Side-chain edits at the interface of a minibinder with FliW

The target was the flagellar assembly factor FliW from an unclassified Clostridium, modelled with this sequence: MKFKTEINGVIDFDEKDVIVFKHGLPGFENLNKFVLMELDEYSPFKILHSIEDKNVGMVTISPFHVMGDYEIDLSNNVIEELNIDNAEDVLVLSTVTLNNQVSKFTTNLRAPIIVNLKNNLGYQIILDEEKYSIKHSLNKE

The starting design was a minibinder of 71 residues: MSEIEFYEDEDGELFTTPDLELRKEIKESNRRSVMEYGEEADQLTKAQRVKLAKRLLRIAARLLNGESDEQ

Folding the sequences together gives this model.
């Protein structure tokens, strides 16, 4: 299957690669179907791109890549919503906010996107804990 | 037991926090993650902002991989 994005070229994907957010994402509640684009030039960043809106490609990174001790406890409600059987099947992504300087890029560690790789169901959780910032700097240090 | 509950707003949207300001901040964070910069570049067209965002993302990727240190 092919989907033309506005600025990231054409996504070539199989139906099994489609990640479904049954309730959309906060701010994009009308968009339910996404594909994760892994372009070599942007590694380790990945583009979580809608296949319903050519303009909506969200920049993401693994929170574990920017904070080695990052951890989350998934509630039973989230585990049941996503039908998660094993922790090893869980992909975690944090959105990245770009800026006019690389030193000002941040990632949202407070609201990770959770994907069950066995069924490609996704959900963005919002953590109540203040220890994880919405604007965590990507600078090493 | 973990305490993450689902909360539903008036539009039927589900969240894991009752904090309305936090929900608003997360919505804005998601919008700013679309490939153009999150801060203003008032003098640039959209096409120019996109081109700059891609360049900056490539630079950031190289720095995270330890490849282009070196300015």
């Amino acid at each position: 299957m092919k989907f033309k994005t506005e600025i990231n070229g054409v996504i070539d994907f199989d139906e099994k690669d489609v990640i479904v957010f049954k309730h959309g994402l906060p701010g994009f509640e009308n968009l339910n179907k996404f594909v994760l684009m892994e372009l070599d030039e942007y590694s380790p960043f990945k583009i979580l791109h809608s296949i319903e809106d050519k303009n909506v490609g969200m920049v993401t990174i693994s929170p574990f890549h920017v904070m080695g001790d990052y951890e989350i406890d998934l509630s039973n409600n989230v585990i049941e919503e996503l039908n998660i059987d094993n922790a090893e099947d869980v992909l975690v992504l944090s959105t990245v906010t770009l800026n006019n300087q690389v030193s000002k890029f941040t990632t949202n560690l407070r609201a990770p996107i959770i994907v069950n790789l066995k069924n490609n169901l996704g959900y963005q959780i919002i953590l109540d804990e203040e220890k994880y910032s919405i604007k965590h700097s990507l600078n090493k240090e | 037991m973990s305490e993450i509950e689902f909360y539903e707003d008036e539009d039927g949207e589900l969240f894991t926090t009752p904090d309305l300001e936090l929900r608003k901040e997360i919505k804005e964070s998601n919008r700013r993650s679309v490939m153009e910069y999150g801060e203003e570049a008032d003098q640039l067209t959209k096409a120019q902002r996109v081109k700059l965002a891609k360049r900056l993302l490539r630079i950031a990727a190289r720095l995270l991989n330890g490849e282009s240190d070196e300015q």

In the starting model, the binder's first helix lay against target Pro26, Phe28, Met58 and Thr95, and the following loop reached the target strand carrying Gly57 and Val59. The second helix covered a largely hydrophobic surface formed by target Tyr42, Phe45, Val102 and Phe105. All structures here were computed, and each effect on binding was judged from how a structure prediction model rated the interface, without any measurement.

The variant T16I left predicted affinity about the same as that of the starting design. Binder Thr16, in a loop, had rested on target Tyr123 and Ile125 and hydrogen-bonded to the backbone of Ile126. Isoleucine exchanged that bond for nonpolar contact with Ile126, apparently an even trade. The starting design remained the running best.

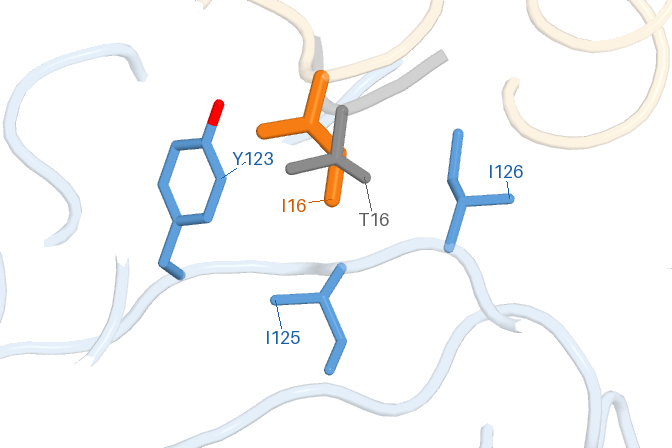
The T16I edit beside target Tyr123, Ile125 and Ile126, with the old side chain in gray, the new one in orange and target residues in blue. Dashes in these pictures mark polar contacts in a single prediction; the text follows the consensus of the predictions, so the two can differ.

Together, T17A and L63E gave higher predicted affinity. In the first helix, binder Thr17 had touched target Ile126 and hydrogen-bonded to Asp128, whereas alanine made no lasting contact. Position 63, in the second helix, only grazed the target before and after, and binder Ile4 and Phe6 lost some packing. These contacts did not explain the gain. Both edits were carried forward in the new running best.

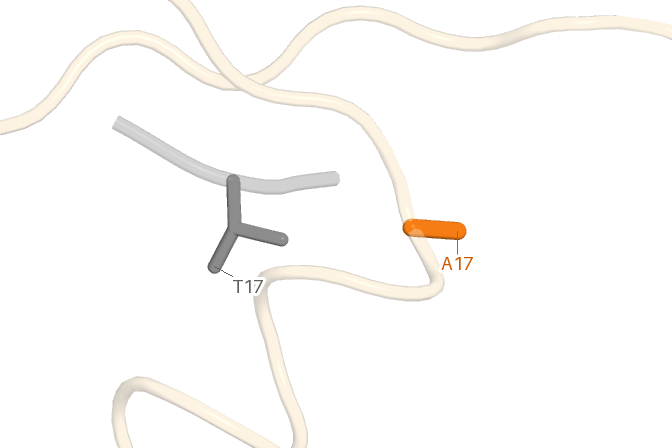
The T17A edit, with the old binder laid onto the new pose and no target residue near enough to be drawn.

Combining the loop edits E36G and Q43H made no appreciable difference to predicted affinity. Glycine gave up the glancing contact of binder Glu36 with target Ile7 and Asn55, and neither residue at binder position 43 engaged the target steadily. Both positions seemed peripheral, and the variant was set aside.

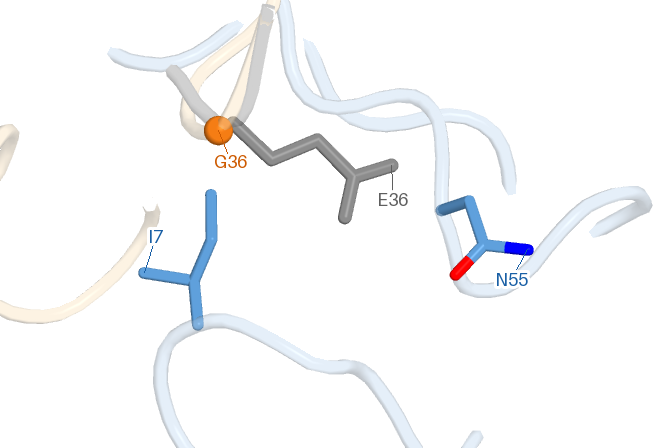
The E36G edit near target Ile7 and Asn55.

Predicted affinity was lower with S29F and K54L. In the first helix, binder Ser29 had hydrogen-bonded to target Asn108; phenylalanine lost that bond while spreading over a wider patch that included Thr95, Thr97 and Ile134. In the second helix, Leu54 touched target Tyr42 in place of the lysine's packing and hydrogen bond at Ile7. The added nonpolar contact may not have repaid the lost polar bonds, although the edits could not be judged separately. Neither was kept.

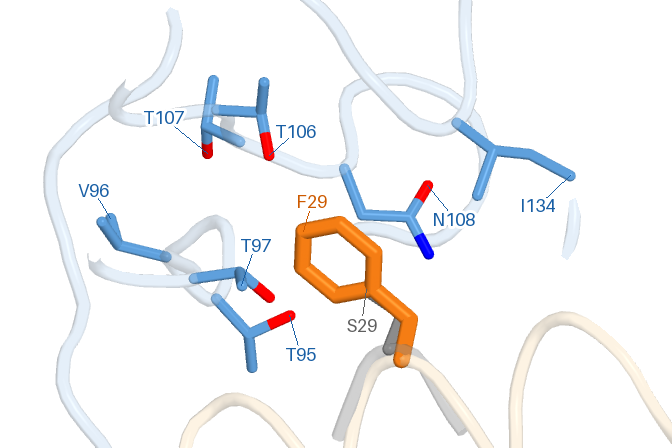
The S29F edit among target Thr95, Val96, Thr97, Asn108 and Ile134.

The pair I26F and L64Y also lowered predicted affinity relative to the running best. Binder Phe26 left target Pro26, which the isoleucine had touched, and reached Asn108 and Arg110. Binder Tyr64 left target Phe45 for Ile61, His65 and Lys140, forming new hydrogen bonds there. Each larger ring thus abandoned a hydrophobic partner, which suggested a poorer fit at one or both sites, and the variant was dropped.

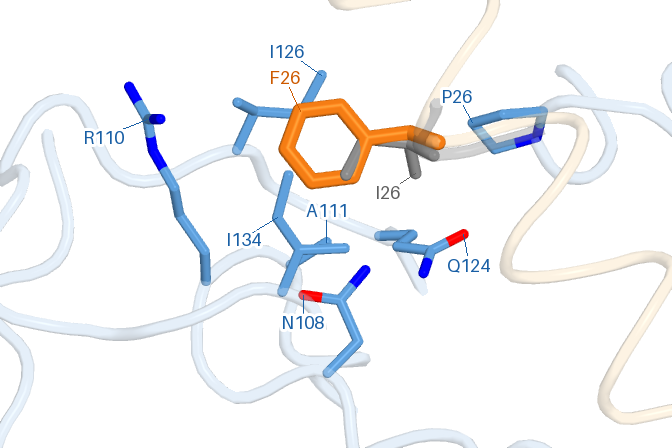
The I26F edit with target Pro26, Asn108, Arg110, Ala111, Ile126 and Ile134.

With L57V, predicted affinity was essentially unchanged. Binder Leu57 had extended from the second helix to target Tyr42, Phe45 and Val59. Valine held both aromatic partners and touched target Leu98 instead of Val59, so a shorter branched side chain appeared sufficient. The running best retained leucine.

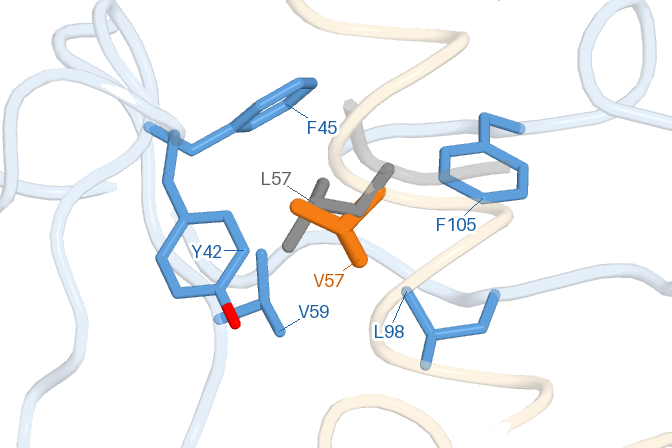
The L57V edit with target Tyr42, Phe45, Val59, Leu98 and Phe105.

The variant carrying N30Y and E36G had higher predicted affinity and became the running best. Binder Asn30 had touched target Phe28 and Met58 and hydrogen-bonded to Gln124 and the Pro26 backbone. Tyrosine settled among target Leu25, Pro26, Met58, Thr95, Ile113 and Gln124 and bonded to the backbone of Ala111. Such a pocket, mostly nonpolar but offering a backbone partner, suits a ring tipped with a hydroxyl. Binder Gly36 made no stable contact and had appeared earlier in a neutral variant, so the tyrosine was the likelier cause, though it was not tested alone.

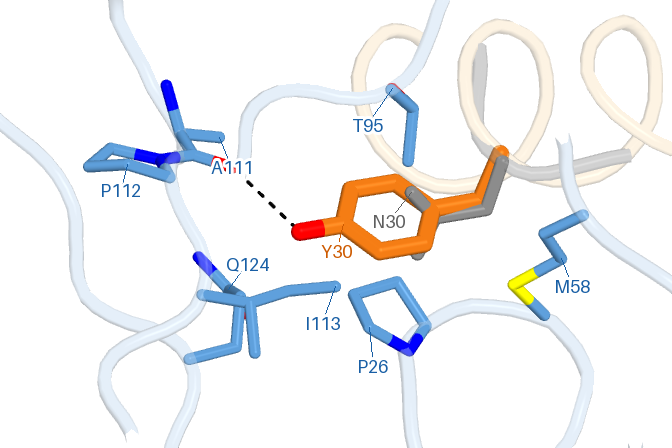
The N30Y edit among target Pro26, Met58, Thr95, Ala111, Ile113 and Gln124.

Introducing S33Q with L56M made predicted affinity far lower. Binder Ser33, at the end of the first helix, had sat against target Thr95 and paired its backbone with that of Val59, while binder Leu56 had lain on target Asn100, Val102 and Phe105. The variant could not be placed reliably on the target, so its contacts were unknown. Glutamine may have crowded the backbone pairing, or flexible methionine may have fitted less well than leucine. Both edits were discarded.

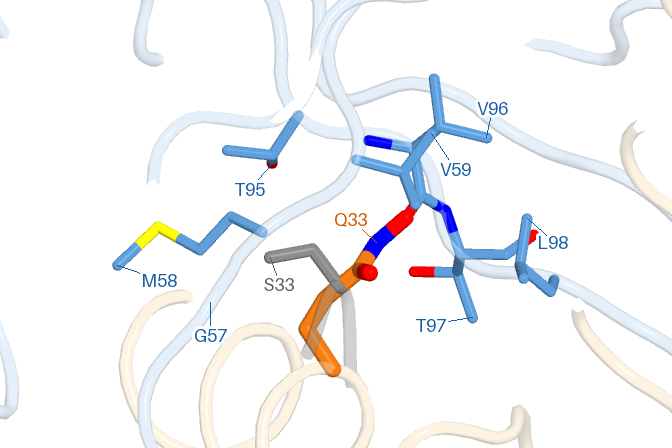
The S33Q edit with target Gly57 to Val59 and Thr95 to Leu98.

Y30F combined with L57A lowered predicted affinity. Binder Phe30 kept the tyrosine's packing partners but, lacking the hydroxyl, lost the bond to target Ala111. Binder Ala57 still touched target Tyr42 but no longer reached Phe45 or Val59, and the backbone bond between binder Met35 and target Gly57 also disappeared. Any of these losses could have contributed, and the running best stood.

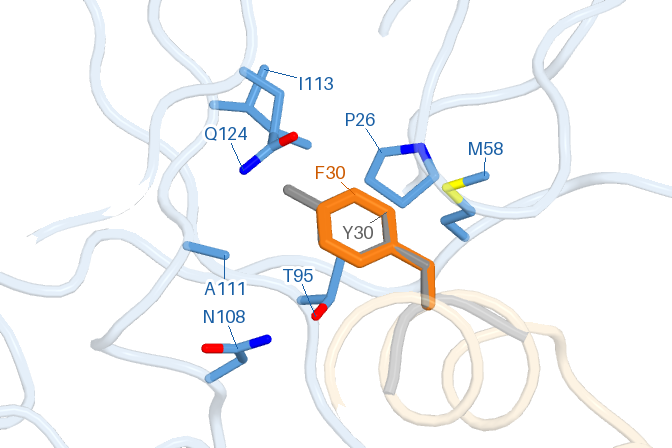
The Y30F edit with target Pro26, Met58, Thr95, Ala111, Ile113 and Gln124.

For R32L with L56Y, predicted affinity was far lower. Binder Arg32, in the first helix, had leaned on target Thr97 and shared a backbone hydrogen bond with Leu98. No trustworthy arrangement of the new complex emerged. Removing the charge at binder position 32 or forcing a large ring against target Val102 and Phe105 might have been responsible, but no contacts were available to decide. The variant was rejected.

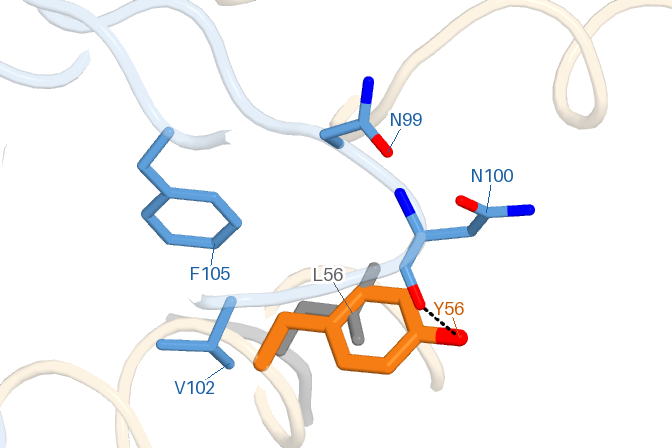
The L56Y edit beside target Asn99, Asn100, Val102 and Phe105.

On its own, A60R gave lower predicted affinity and was not retained. Binder Ala60 had faced target Phe45, Val102 and Phe105 from the second helix. Arginine kept these neighbours and added packing and a hydrogen bond at target Leu138, while binder Met35 lost its backbone bond to target Gly57. A long, charged side chain was probably costly in a hydrophobic space that a methyl group already fitted.

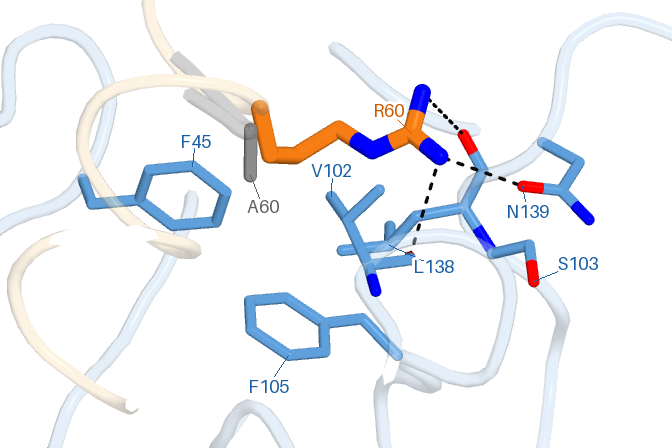
The A60R edit with target Phe45, Val102, Phe105 and Leu138.

Predicted affinity was likewise lower for E25Q with A60Q. Binder position 25 touched target Ile134 as either residue, while Gln60 kept the alanine's partners and extended to target Leu138. Given the arginine result, the simplest inference was that position 60 tolerated long polar side chains poorly even without a charge, although E25Q could have contributed. Neither edit went forward.

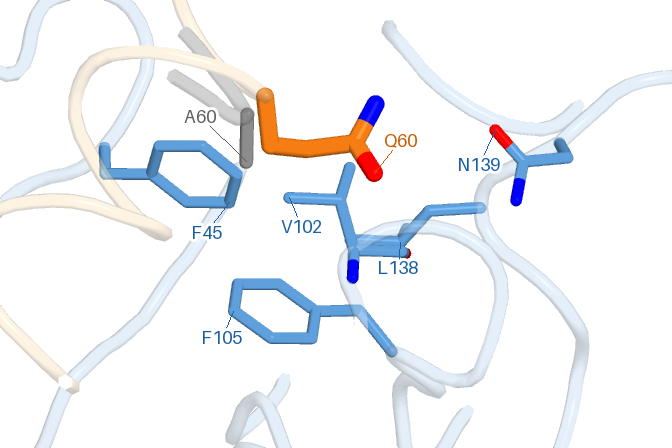
The A60Q edit with target Phe45, Val102, Phe105, Leu138 and Asn139.

Pairing R32F with L56K resulted in far lower predicted affinity. The binder's placement was too uncertain for new contacts to be read. Lysine would have brought a charge to target Val102 and Phe105, where leucine had been, and phenylalanine would have replaced the arginine beside target Thr97 with a rigid nonpolar ring. Either might have disrupted the interface, and the running best was unchanged.

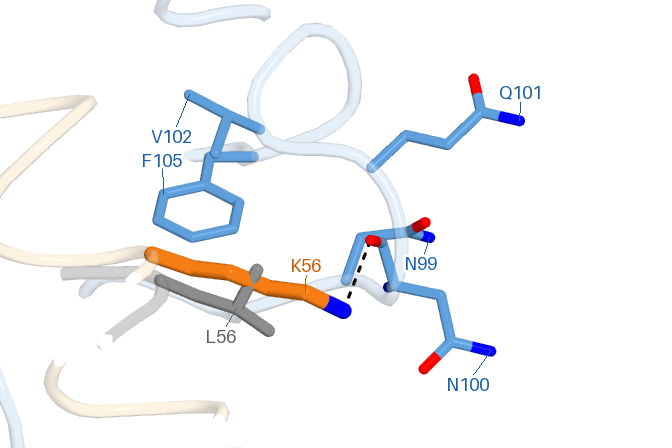
The L56K edit near target Asn99 to Val102 and Phe105.

With K27I and Y30W, both in the first helix, predicted affinity was again far lower. Binder Ile27 stayed on target Pro26 and Gly27 but lost the lysine's salt bridge to Glu29. Binder Trp30 occupied the tyrosine's pocket without bonding to target Ala111. Since the packing partners were preserved, the lost polar interactions or the bulk of tryptophan were plausible causes. The pair was discarded.

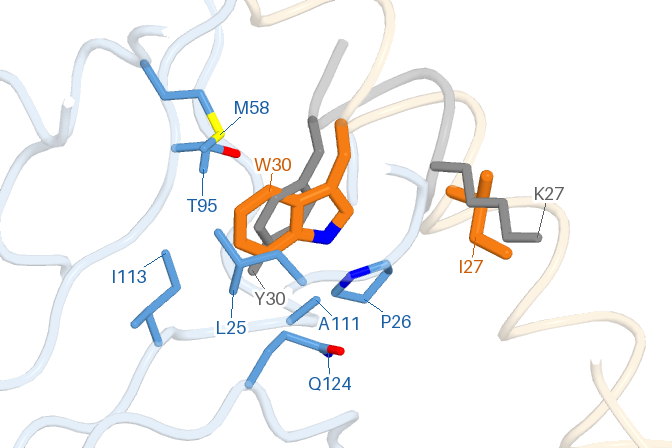
The Y30W and K27I edits with target Leu25, Pro26, Met58, Thr95, Ala111, Ile113 and Gln124.

The combination of R32K and L56H left predicted affinity about level with the running best and was not adopted. Binder Lys32 preserved the positive charge and the contact with target Thr97, though not the backbone bond to Leu98. Binder His56 kept the leucine's partners and hydrogen-bonded to the backbones of target Asn99 and Asn100. Leucine was therefore not indispensable, and the earlier large losses could not simply be assigned to position 56, since each also involved an edit at position 32 or 33.

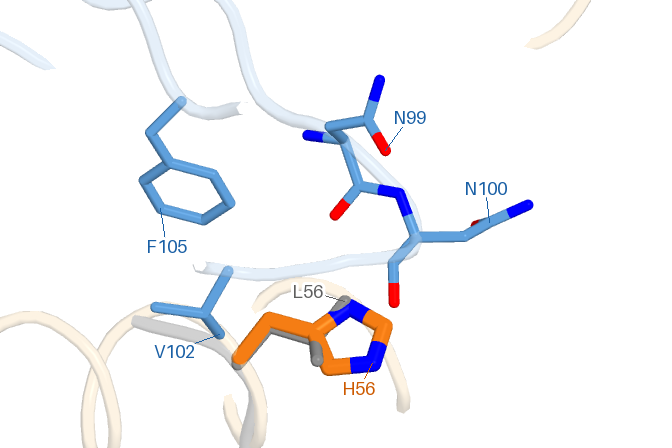
The L56H edit beside target Asn99, Asn100, Val102 and Phe105.

The single edit G38V made predicted affinity far higher. Binder Gly38, in the loop between the helices, had made no persistent contact, whereas valine lay against target Leu98, Asn99 and Asn100. Binder Met35 also gained contact with target Tyr42, and binder Tyr37 took over from Arg32 on target Thr97. Valine probably helped both by supplying a surface for packing and by restricting a flexible backbone. This variant became the running best.

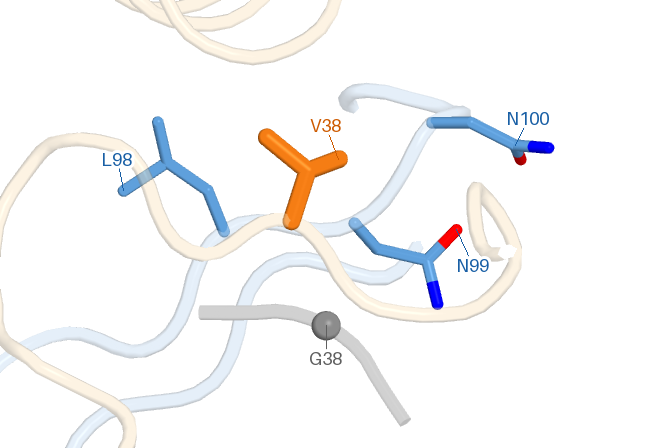
The G38V edit with target Leu98, Asn99 and Asn100, the old binder laid onto the new pose.

Predicted affinity hardly moved with Y37W. Binder Tyr37 had rested on target Thr97, while tryptophan only brushed Thr97 and Leu98, and binder Glu39 gained contact with target Leu98. Close packing by this loop ring seemed dispensable, and tyrosine stayed in the running best.

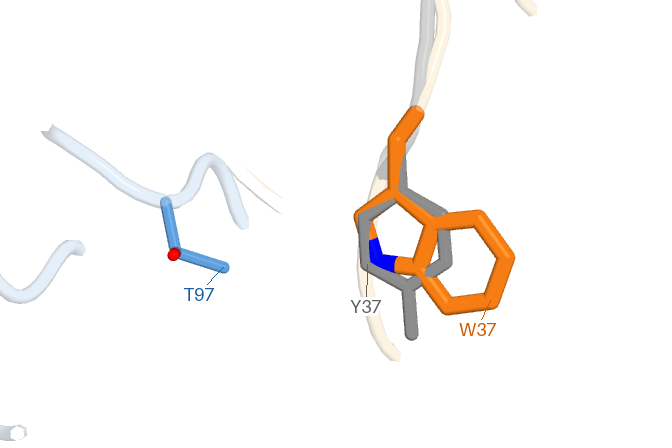
The Y37W edit next to target Thr97.

E63L, which restored the starting residue, gave about the same predicted affinity, so glutamate was retained. Either side chain only skimmed target Val102. This indifference suggested that T17A had accounted for the earlier joint gain, although the reversal was made in a binder that had since changed elsewhere.

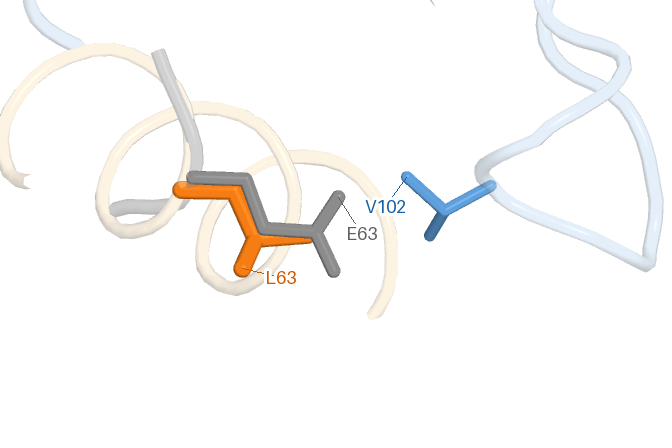
The E63L edit next to target Val102.

The best design overall was the one completed by G38V, carrying T17A, N30Y, E36G, G38V and L63E. Its predicted affinity was far higher than that of the start, and its interface was modelled with confidence.

Its sequence was: MSEIEFYEDEDGELFTAPDLELRKEIKESYRRSVMGYVEEADQLTKAQRVKLAKRLLRIAARELNGESDEQ

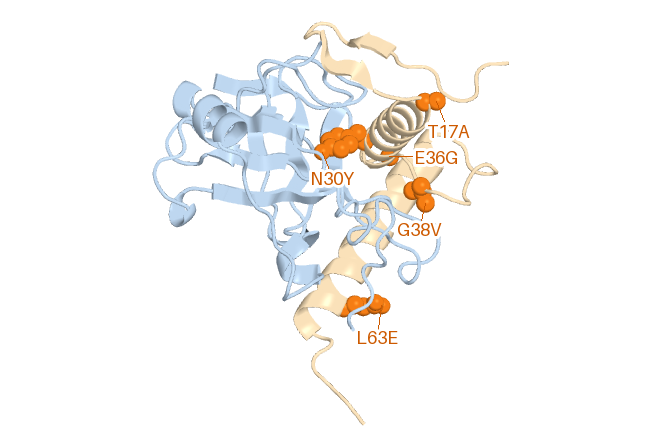
The whole final complex, with the target in pale blue, the binder in pale orange and the side chains that differ from the start as orange spheres.

Taken together, the predictions favored a binder that held FliW with both helices and the loop between them. On the first helix, they favored tyrosine at position 30, filling the pocket around target Met58 and Ile113 while bonding to Ala111. Around it, the preferred design kept an aliphatic Ile26, a positive Lys27 opposite target Glu29, small serines at positions 29 and 33, and a basic residue at position 32. In the loop, valine was strongly favored over glycine at position 38. Binder Met35 and Glu39 paired their backbones with the target's, and binder Glu40 formed a salt bridge with target Lys104.

On the second helix, the predictions favored a nonpolar face toward target Tyr42, Phe45 and Phe105, with leucine or valine at position 57, alanine at 60 and leucine at 64. Position 56 accepted leucine or, alongside Lys32, histidine, while position 63 mattered little. They argued against long polar side chains at position 60 and, on the weaker evidence of paired edits, against large rings at 26, 29 and 64, phenylalanine or tryptophan at 30, hydrophobic residues at 32 and alanine at 57. Extra contact was generally not favored when it came at the cost of an existing hydrogen bond or hydrophobic partner without a well-fitted replacement.